# Fitting a nanobody to a carboxymuconolactone decarboxylase-like protein

How does a binder cover a surface where charged and greasy side chains lie side by side? Burying nonpolar groups pays, but taking water away from a charge is costly unless a partner compensates. Our target, a bacterial carboxymuconolactone decarboxylase-like domain-containing protein, poses this problem across its helices and C-terminal tail.

Target sequence: MAAERLNINEIDPQAFQPMYAMEKYIHGGTLGEDLLALVKIRASQINGCAYCLDMHGREAREAGVDNRRLDVLAGWREATALFSPRELAALALTEAVTMISAGGVPDDVWNDAAAQFPGTEMPLLLMAISAINVWNRLAVTTHQTLPNMPAAV

Starting nanobody: EVQLVESGGRLVRTGGSLRLSCAASGFDIFLARMGWFRQAPGKEREVVAAIRARLGTTWHADFVKGRFTISRDNAKNTVYLQMNSLKPEDTAVYYCAAFLYMRPGSDFHYWGQGTQVTVSS

Structure prediction before any mutation:
């Protein structure tokens, strides 16, 4: 495991404050903790962020996402029966936005998401996907160490 | 500046009840794991209970299970410890602590000054 390159929090404790504001907006909204966990885990799988996978895996189980769905999430296109149409649309959008430089967001991906996430739900979903990608970039770039598992807390 | 201010500690008789409060400022507990710790004279600090304020999921140490309950009020940015069936061995300084999302390490980073709980025979 490569040594941590930078401890942002020790250098500038305020650096994460904009991200906390985004997280408060996202988690204060109407998408639900289970859906948000799936989005965050899928983006983190694509970006290879071990720190984020460790954190959001625990959050998903606390929110009631069962282990079978988590185990197959990276292969969700081969396991569509385990996910609702709303979840499938969110996962497809998550992948397209995360890999946006590979070809943008295809119209069919957009249209499916727009059908499932009307009104204020679409801004919430787009901001959730964007925020997790920011966290992934920060953690992977700095080789952020995995937390000690707080067994008691 | 992050601050955690505990209140509610006092002298109570064995079998009594007490509610501790921890008011947080400088951060939103919604994005934190919050905990209560205690330290009796001559002993190491020990975790009593913890809560993930966003989800409301809780953990309690075995020595307080059934007697103490951690809770929170996100709107007031406050965490509570309801202490029932108090025993003399619960006598300690009780500390509120916080661990913020995406901070390095697994340890609680911020601590209050503590509030004294004394349980008389």

All structures and binding effects here are computed, not measured. Numbering is sequential along each chain. Every replacement lies in the nanobody's binding loops, CDR1 to CDR3, and each mutant is compared with the working design, the best so far.

## Tyr101Thr and Met102Phe

Problem: In CDR3, Tyr101 lies against target Glu23, Met55 and His56, and Met102 against Tyr51, Met55 and Trp135. Would you keep the Tyr101Thr, Met102Phe mutant or drop it?

Solution: Drop it; predicted binding suffers. Phe102 takes over the tyrosine's partners, while Thr101 makes only a backbone hydrogen bond to target Tyr51. One large side chain probably cannot do the work of two.

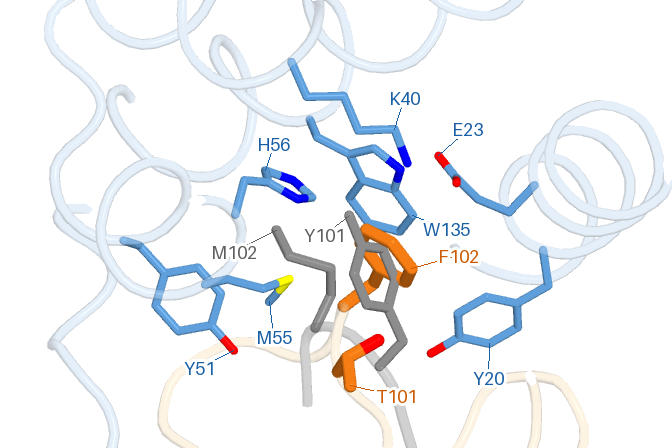
Tyr101Thr and Met102Phe, old side chains gray and new ones orange, with target Glu23, Met55, His56 and Trp135 in blue. Throughout, dashed lines are the polar contacts of just the one model drawn; some don't hold up in repeat predictions, and the text doesn't count them.

## Phe30Ala

Problem: CDR1's Phe30 rests on target His27. Suppose someone swaps in alanine. Is that an upgrade for binding?

Solution: No, a large predicted downgrade. The mutant cannot be placed reliably on the target, which suggests that the aromatic ring helps seat CDR1.

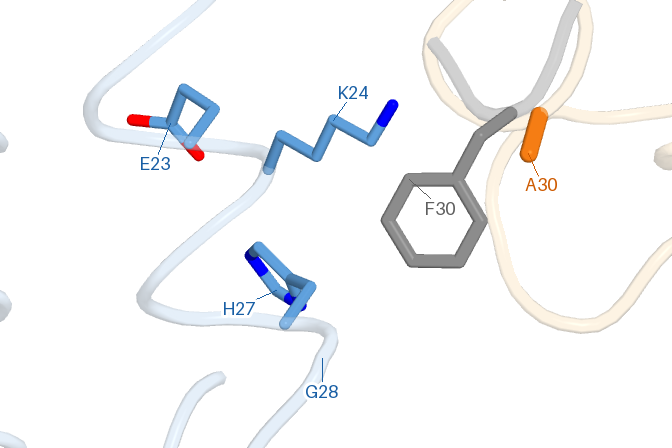
Phe30Ala beside target Lys24 and His27.

## Ser106Gln and Phe108Leu

Problem: CDR3's Ser106 meets Pro147 and Asn148 in the target's tail, and Phe108 meets Val153. Is Ser106Gln with Phe108Leu an upgrade?

Solution: No, a predicted downgrade. The nanobody shifts, leaving Gln106 grazing target Asn7 and Asn9, and Leu108 grazing Tyr51. Losing their hold on the tail is the likely cost.

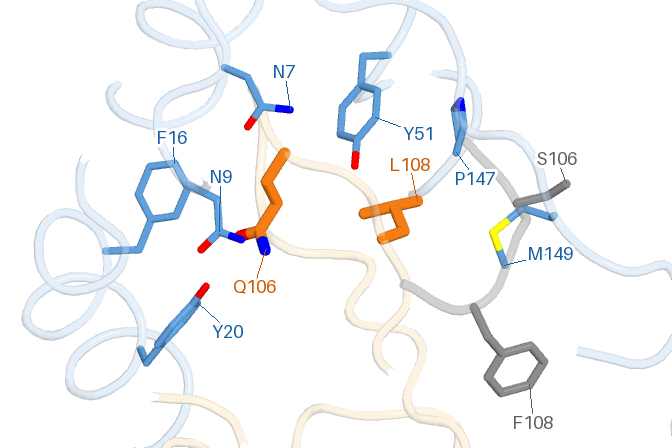
Ser106Gln and Phe108Leu near target Asn7, Asn9 and Tyr51, with the old binder overlaid on the new pose.

## Leu31Trp and Arg52Tyr

Problem: CDR1's Leu31 touches target Tyr20 and Glu23, while CDR2's Arg52 forms salt bridges with target Glu59 and Glu62. Would you keep Leu31Trp with Arg52Tyr?

Solution: Drop it; predicted binding suffers badly. No dependable pose emerges. Tryptophan's bulk, the lost positive charge or both could be responsible.

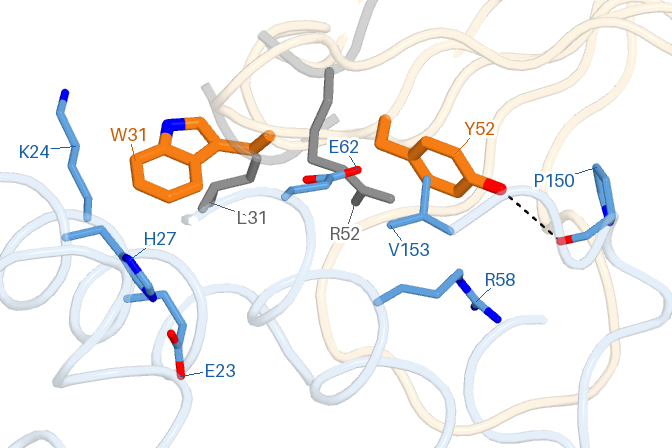
Leu31Trp and Arg52Tyr with target Glu23, Lys24, Arg58 and Glu62.

## Arg33Lys and Phe108Leu

Problem: CDR1's Arg33 sits near another positive residue, target Arg58, and Phe108 touches target Val153. Suppose someone swaps in Arg33Lys and Phe108Leu. Is that an upgrade?

Solution: No, a computed downgrade. Lys33 hydrogen-bonds to the backbone of target Val153, but Leu108 only brushes target Met149. Position 33 stays positive, and its new bond may not repay the lost ring.

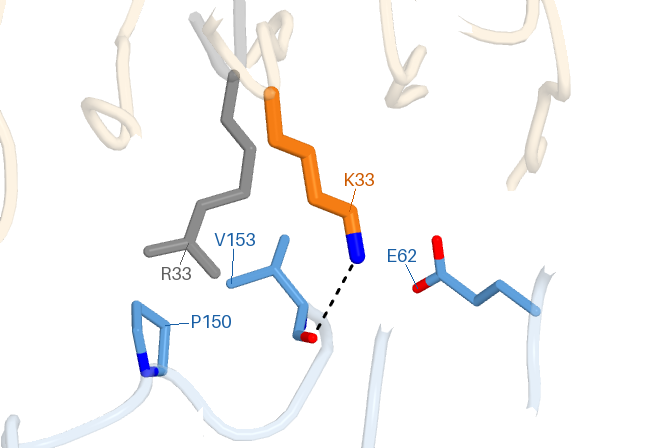
Arg33Lys near target Glu62, Pro150 and Val153.

## Leu55Gln

Problem: CDR2's Leu55 leans on target Glu33 and Glu62. Is Leu55Gln an upgrade?

Solution: No, a predicted downgrade. Gln55 scarcely reaches Glu33, and binder Arg52 loses its bridge to target Glu59. Glutamates have nonpolar stems, which leucine probably covers better.

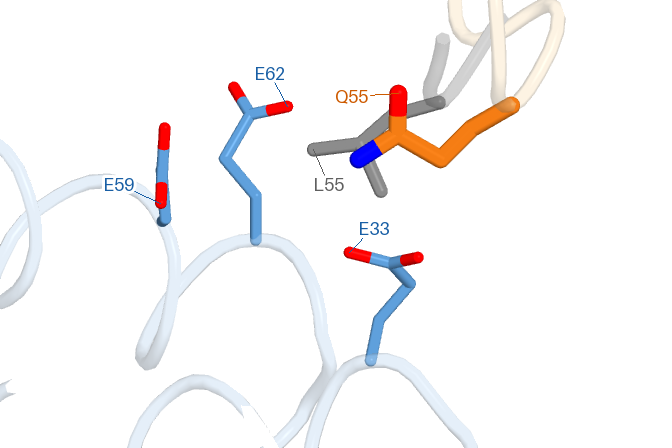
Leu55Gln among target Glu33, Glu59 and Glu62.

## Leu55Arg and Tyr101Met

Problem: Leu55 borders those glutamates, while Tyr101 spans target Glu23, Met55 and His56. Would you keep Leu55Arg with Tyr101Met?

Solution: Drop it; modelled binding suffers. Arg55 hydrogen-bonds to the backbone of target Glu62 without forming a salt bridge, and Met101 packs against Met55 alone. Either poorer fit could explain the loss.

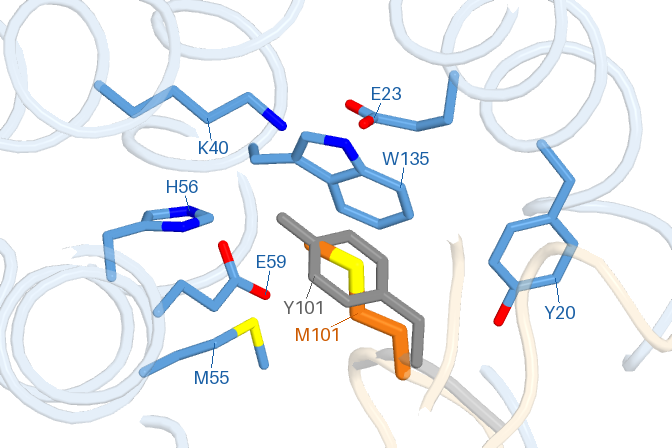
Tyr101Met beside target Glu23, Met55 and His56.

## Arg33Thr

Problem: Arg33 still lies close to target Arg58. Suppose someone swaps in threonine. Is that an upgrade?

Solution: Yes, a predicted upgrade, and this becomes the working design. Thr33 has no steady partner, but binder Leu55 gains contact with target Glu59, and binder Thr57 with Glu62. Removing repulsion, which lysine cannot do, plausibly lets CDR2 settle closer.

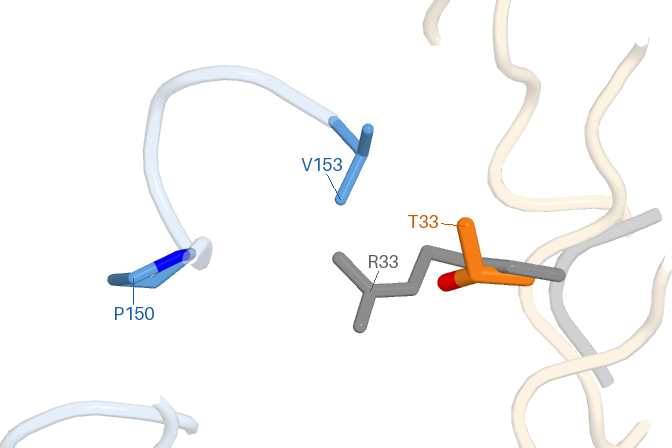
Arg33Thr near target Pro150 and Val153.

## Ser106Asn

Problem: Ser106 now touches and hydrogen-bonds to target Asn148. Is Ser106Asn an upgrade?

Solution: No, more of a predicted sidegrade, so serine stays. Asn106 merely skims target Pro147, Asn148 and Met149, suggesting that serine's side chain contributes little.

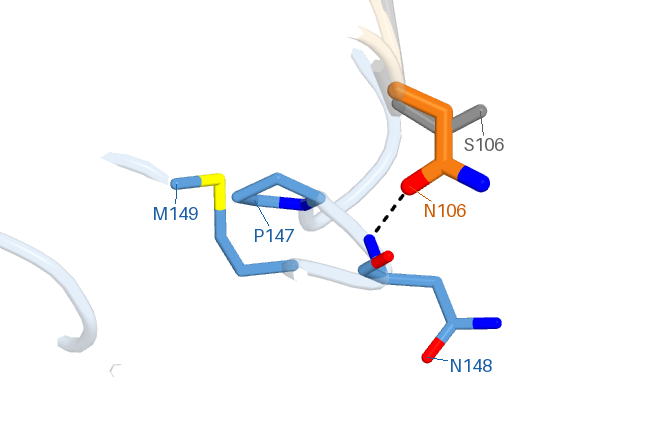
Ser106Asn alongside target Pro147, Asn148 and Met149.

## Arg52Asp and Thr57Ser

Problem: Arg52 bridges to target Glu62 but also lies near target Arg58. Its CDR2 neighbor Thr57 hydrogen-bonds to Glu62. Would you keep Arg52Asp with Thr57Ser?

Solution: Drop it; predicted binding suffers. Ser57 preserves the hydrogen bond, but Asp52 brings negative charge beside target Glu59 and Glu62, probably turning attraction into repulsion.

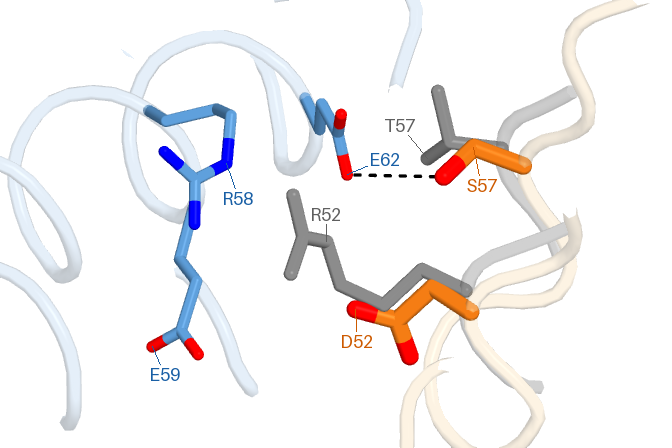
Arg52Asp and Thr57Ser facing target Arg58, Glu59 and Glu62.

## Leu31Met and Leu55Arg

Problem: Leu31 contacts target Tyr20 and Glu23, and Leu55 covers target Glu33, Glu59 and Glu62. Suppose someone swaps in Leu31Met and Leu55Arg. Is that an upgrade?

Solution: No, a steep predicted downgrade. Met31 retains both partners, while Arg55 trades Glu59 and Glu62 for target Ala63. Poorer coverage of the glutamates may contribute, though the contacts hardly explain so large a loss.

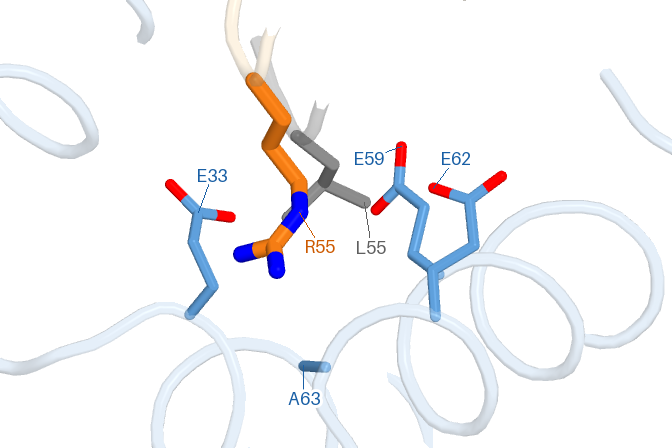
Leu55Arg with target Glu33, Glu59, Glu62 and Ala63.

## Arg52Asn and Met102Phe

Problem: Arg52 pairs with target Glu62, and Met102 nestles among target Tyr51, Met55 and Trp135. Is Arg52Asn with Met102Phe an upgrade?

Solution: No, a modelled downgrade. Asn52 hardly reaches Glu62. Phe102 adds target Cys52, but binder Tyr101 loses target Lys40 and His56. The missing salt bridge and a disturbed tyrosine may both matter.

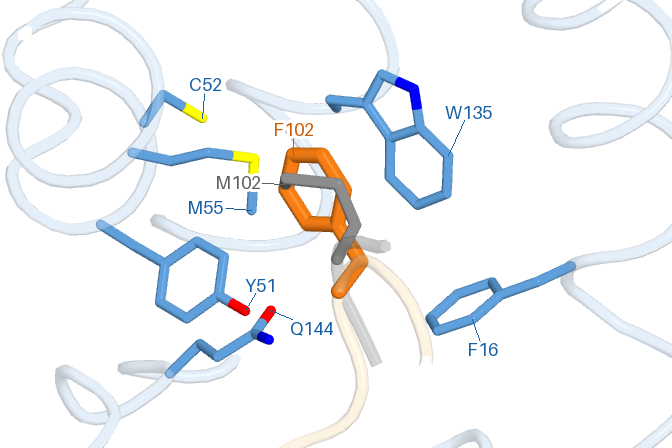
Met102Phe among target Tyr51, Cys52, Met55 and Trp135.

## Leu31Asn

Problem: Leu31 sits against target Tyr20 and Glu23. Would you keep a mutant with the similarly sized asparagine there?

Solution: Drop it; predicted binding suffers greatly. Asn31 holds only Tyr20, and binder Arg54 loses its salt bridges to target Glu33 and Glu59. Leucine's nonpolar shape may help position the neighboring loop too.

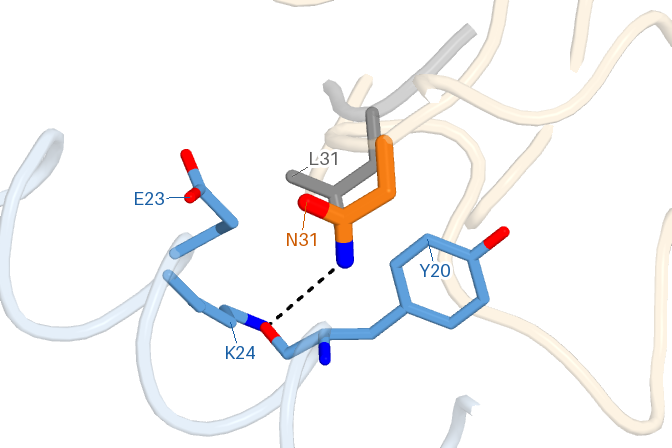
Leu31Asn beside target Tyr20, Glu23 and Lys24.

## Thr57Ser and Arg103Trp

Problem: Thr57 hydrogen-bonds to target Glu62, and CDR3's Arg103 rests on target Asn9. Suppose someone swaps in Thr57Ser and Arg103Trp. Is that an upgrade?

Solution: Yes, a predicted upgrade, and both replacements join the working design. Each retains its partner, and the Trp103 backbone hydrogen-bonds to target Gln144. An uncharged side chain may suit position 103 better, though neither replacement is tested alone.

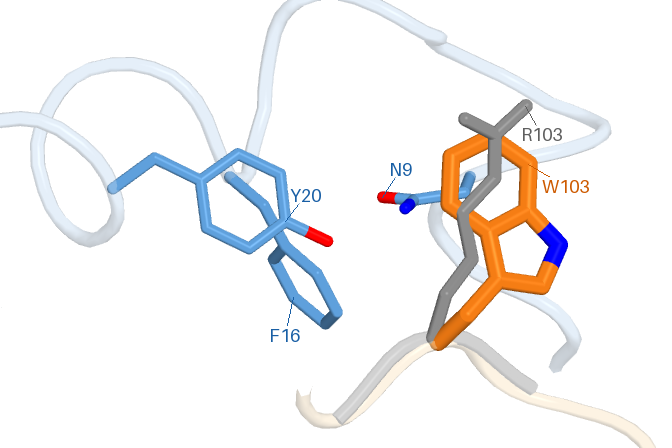
Arg103Trp near target Asn9, Phe16 and Tyr20.

## Arg52Lys

Problem: Arg52 now bridges to both target Glu59 and Glu62. Is Arg52Lys, which preserves the charge, an upgrade?

Solution: No, a large predicted downgrade. Lys52 bridges only to Glu62, and binder Arg54 loses its hydrogen bond to target His27. Arginine's broad, forked tip probably spans the two acids as lysine's single amine cannot.

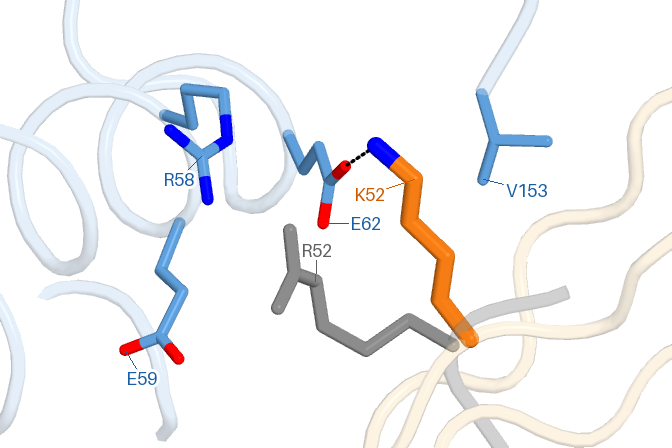
Arg52Lys with target Arg58, Glu59, Glu62 and Val153.

## Trp103Leu and Ser106Gly

Problem: Trp103 lies on target Asn9, while Ser106 touches target Asn148 and bonds to it backbone to backbone. Would you keep Trp103Leu with Ser106Gly?

Solution: Keep it; predicted binding improves, and the working design takes both. Leu103 reaches target Phe16 as well as Asn9, and Gly106 preserves the backbone bond. Better nonpolar packing, glycine's freedom to bend, or both may help.

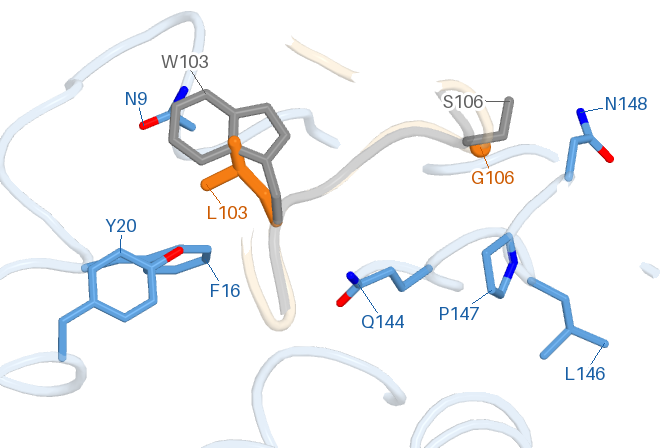
Trp103Leu and Ser106Gly with target Asn9, Phe16, Gln144 and Asn148.

## Arg52Gly and Leu103Arg

Problem: Arg52 pairs with target Glu59 and Glu62, near Arg58, and Leu103 touches target Asn9 and Phe16. Suppose someone swaps in Arg52Gly and Leu103Arg. Is that an upgrade?

Solution: No, a severe predicted downgrade. Gly52 makes no lasting contact, and Arg103 gives up Phe16. Losing both salt bridges probably compounds the poorer packing.

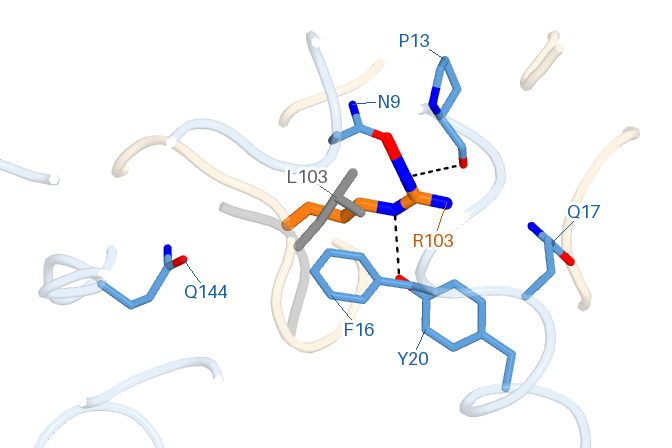
Leu103Arg near target Asn9, Phe16 and Gln144.

## Leu31Val

Problem: Leu31 now fits against target Tyr20 and Lys24. Is Leu31Val an upgrade?

Solution: No, a large computed downgrade. Val31 reaches only Tyr20, binder Arg52 loses target Glu59, and binder Arg54 loses its hydrogen bond to target His27. Being nonpolar seems insufficient without leucine's reach and shape.

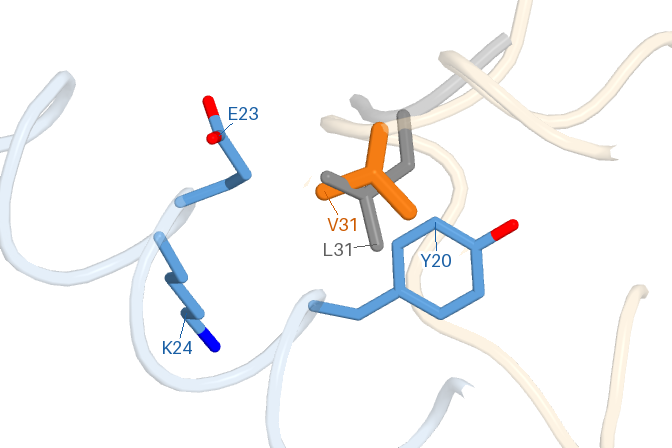
Leu31Val beside target Tyr20, Glu23 and Lys24.

## What this target wants

The best design overall carries Arg33Thr, Thr57Ser, Arg103Leu and Ser106Gly. Its interface is confidently modelled, and its predicted binding is far better than the starting nanobody's.

Final sequence: EVQLVESGGRLVRTGGSLRLSCAASGFDIFLATMGWFRQAPGKEREVVAAIRARLGSTWHADFVKGRFTISRDNAKNTVYLQMNSLKPEDTAVYYCAAFLYMLPGGDFHYWGQGTQVTVSS

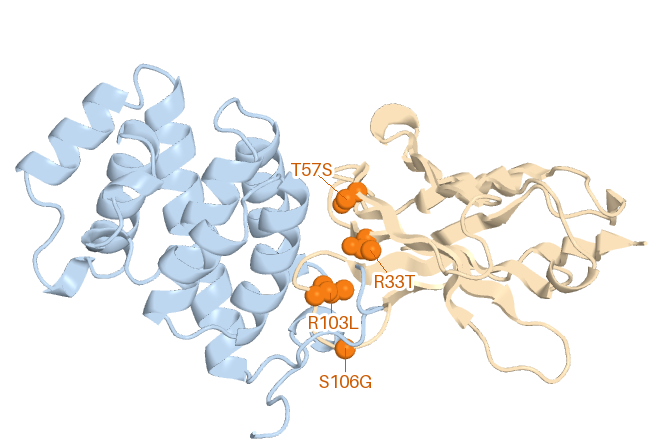
The whole final complex, target pale blue and binder pale orange, with side chains that differ from the start as orange spheres.

In CDR1, the predictions favor aromatic Phe30 against target His27, and Leu31 against target Tyr20 and Lys24. Position 33 does best with small, neutral threonine, which avoids placing positive charge near target Arg58.

In CDR2, they favor Arg52 spanning target Glu59 and Glu62, with nonpolar Leu55 covering the glutamate stems and a hydroxyl at 57 bonding to Glu62. Binder Arg54 adds further salt bridges, though it is never varied.

In CDR3, they favor Tyr101 and Met102 filling the space around target Tyr51, Met55 and Trp135, Leu103 beside target Phe16, and Gly106 and Phe108 along the target's tail. These preferences are less certain because they come from paired replacements.

The predictions argue against trimming the aromatic residues, making the leucines polar, or assuming that a similar side chain will serve at 31 or 52. Here, a matching charge or a greasy surface appears to pay only when the shape fits too.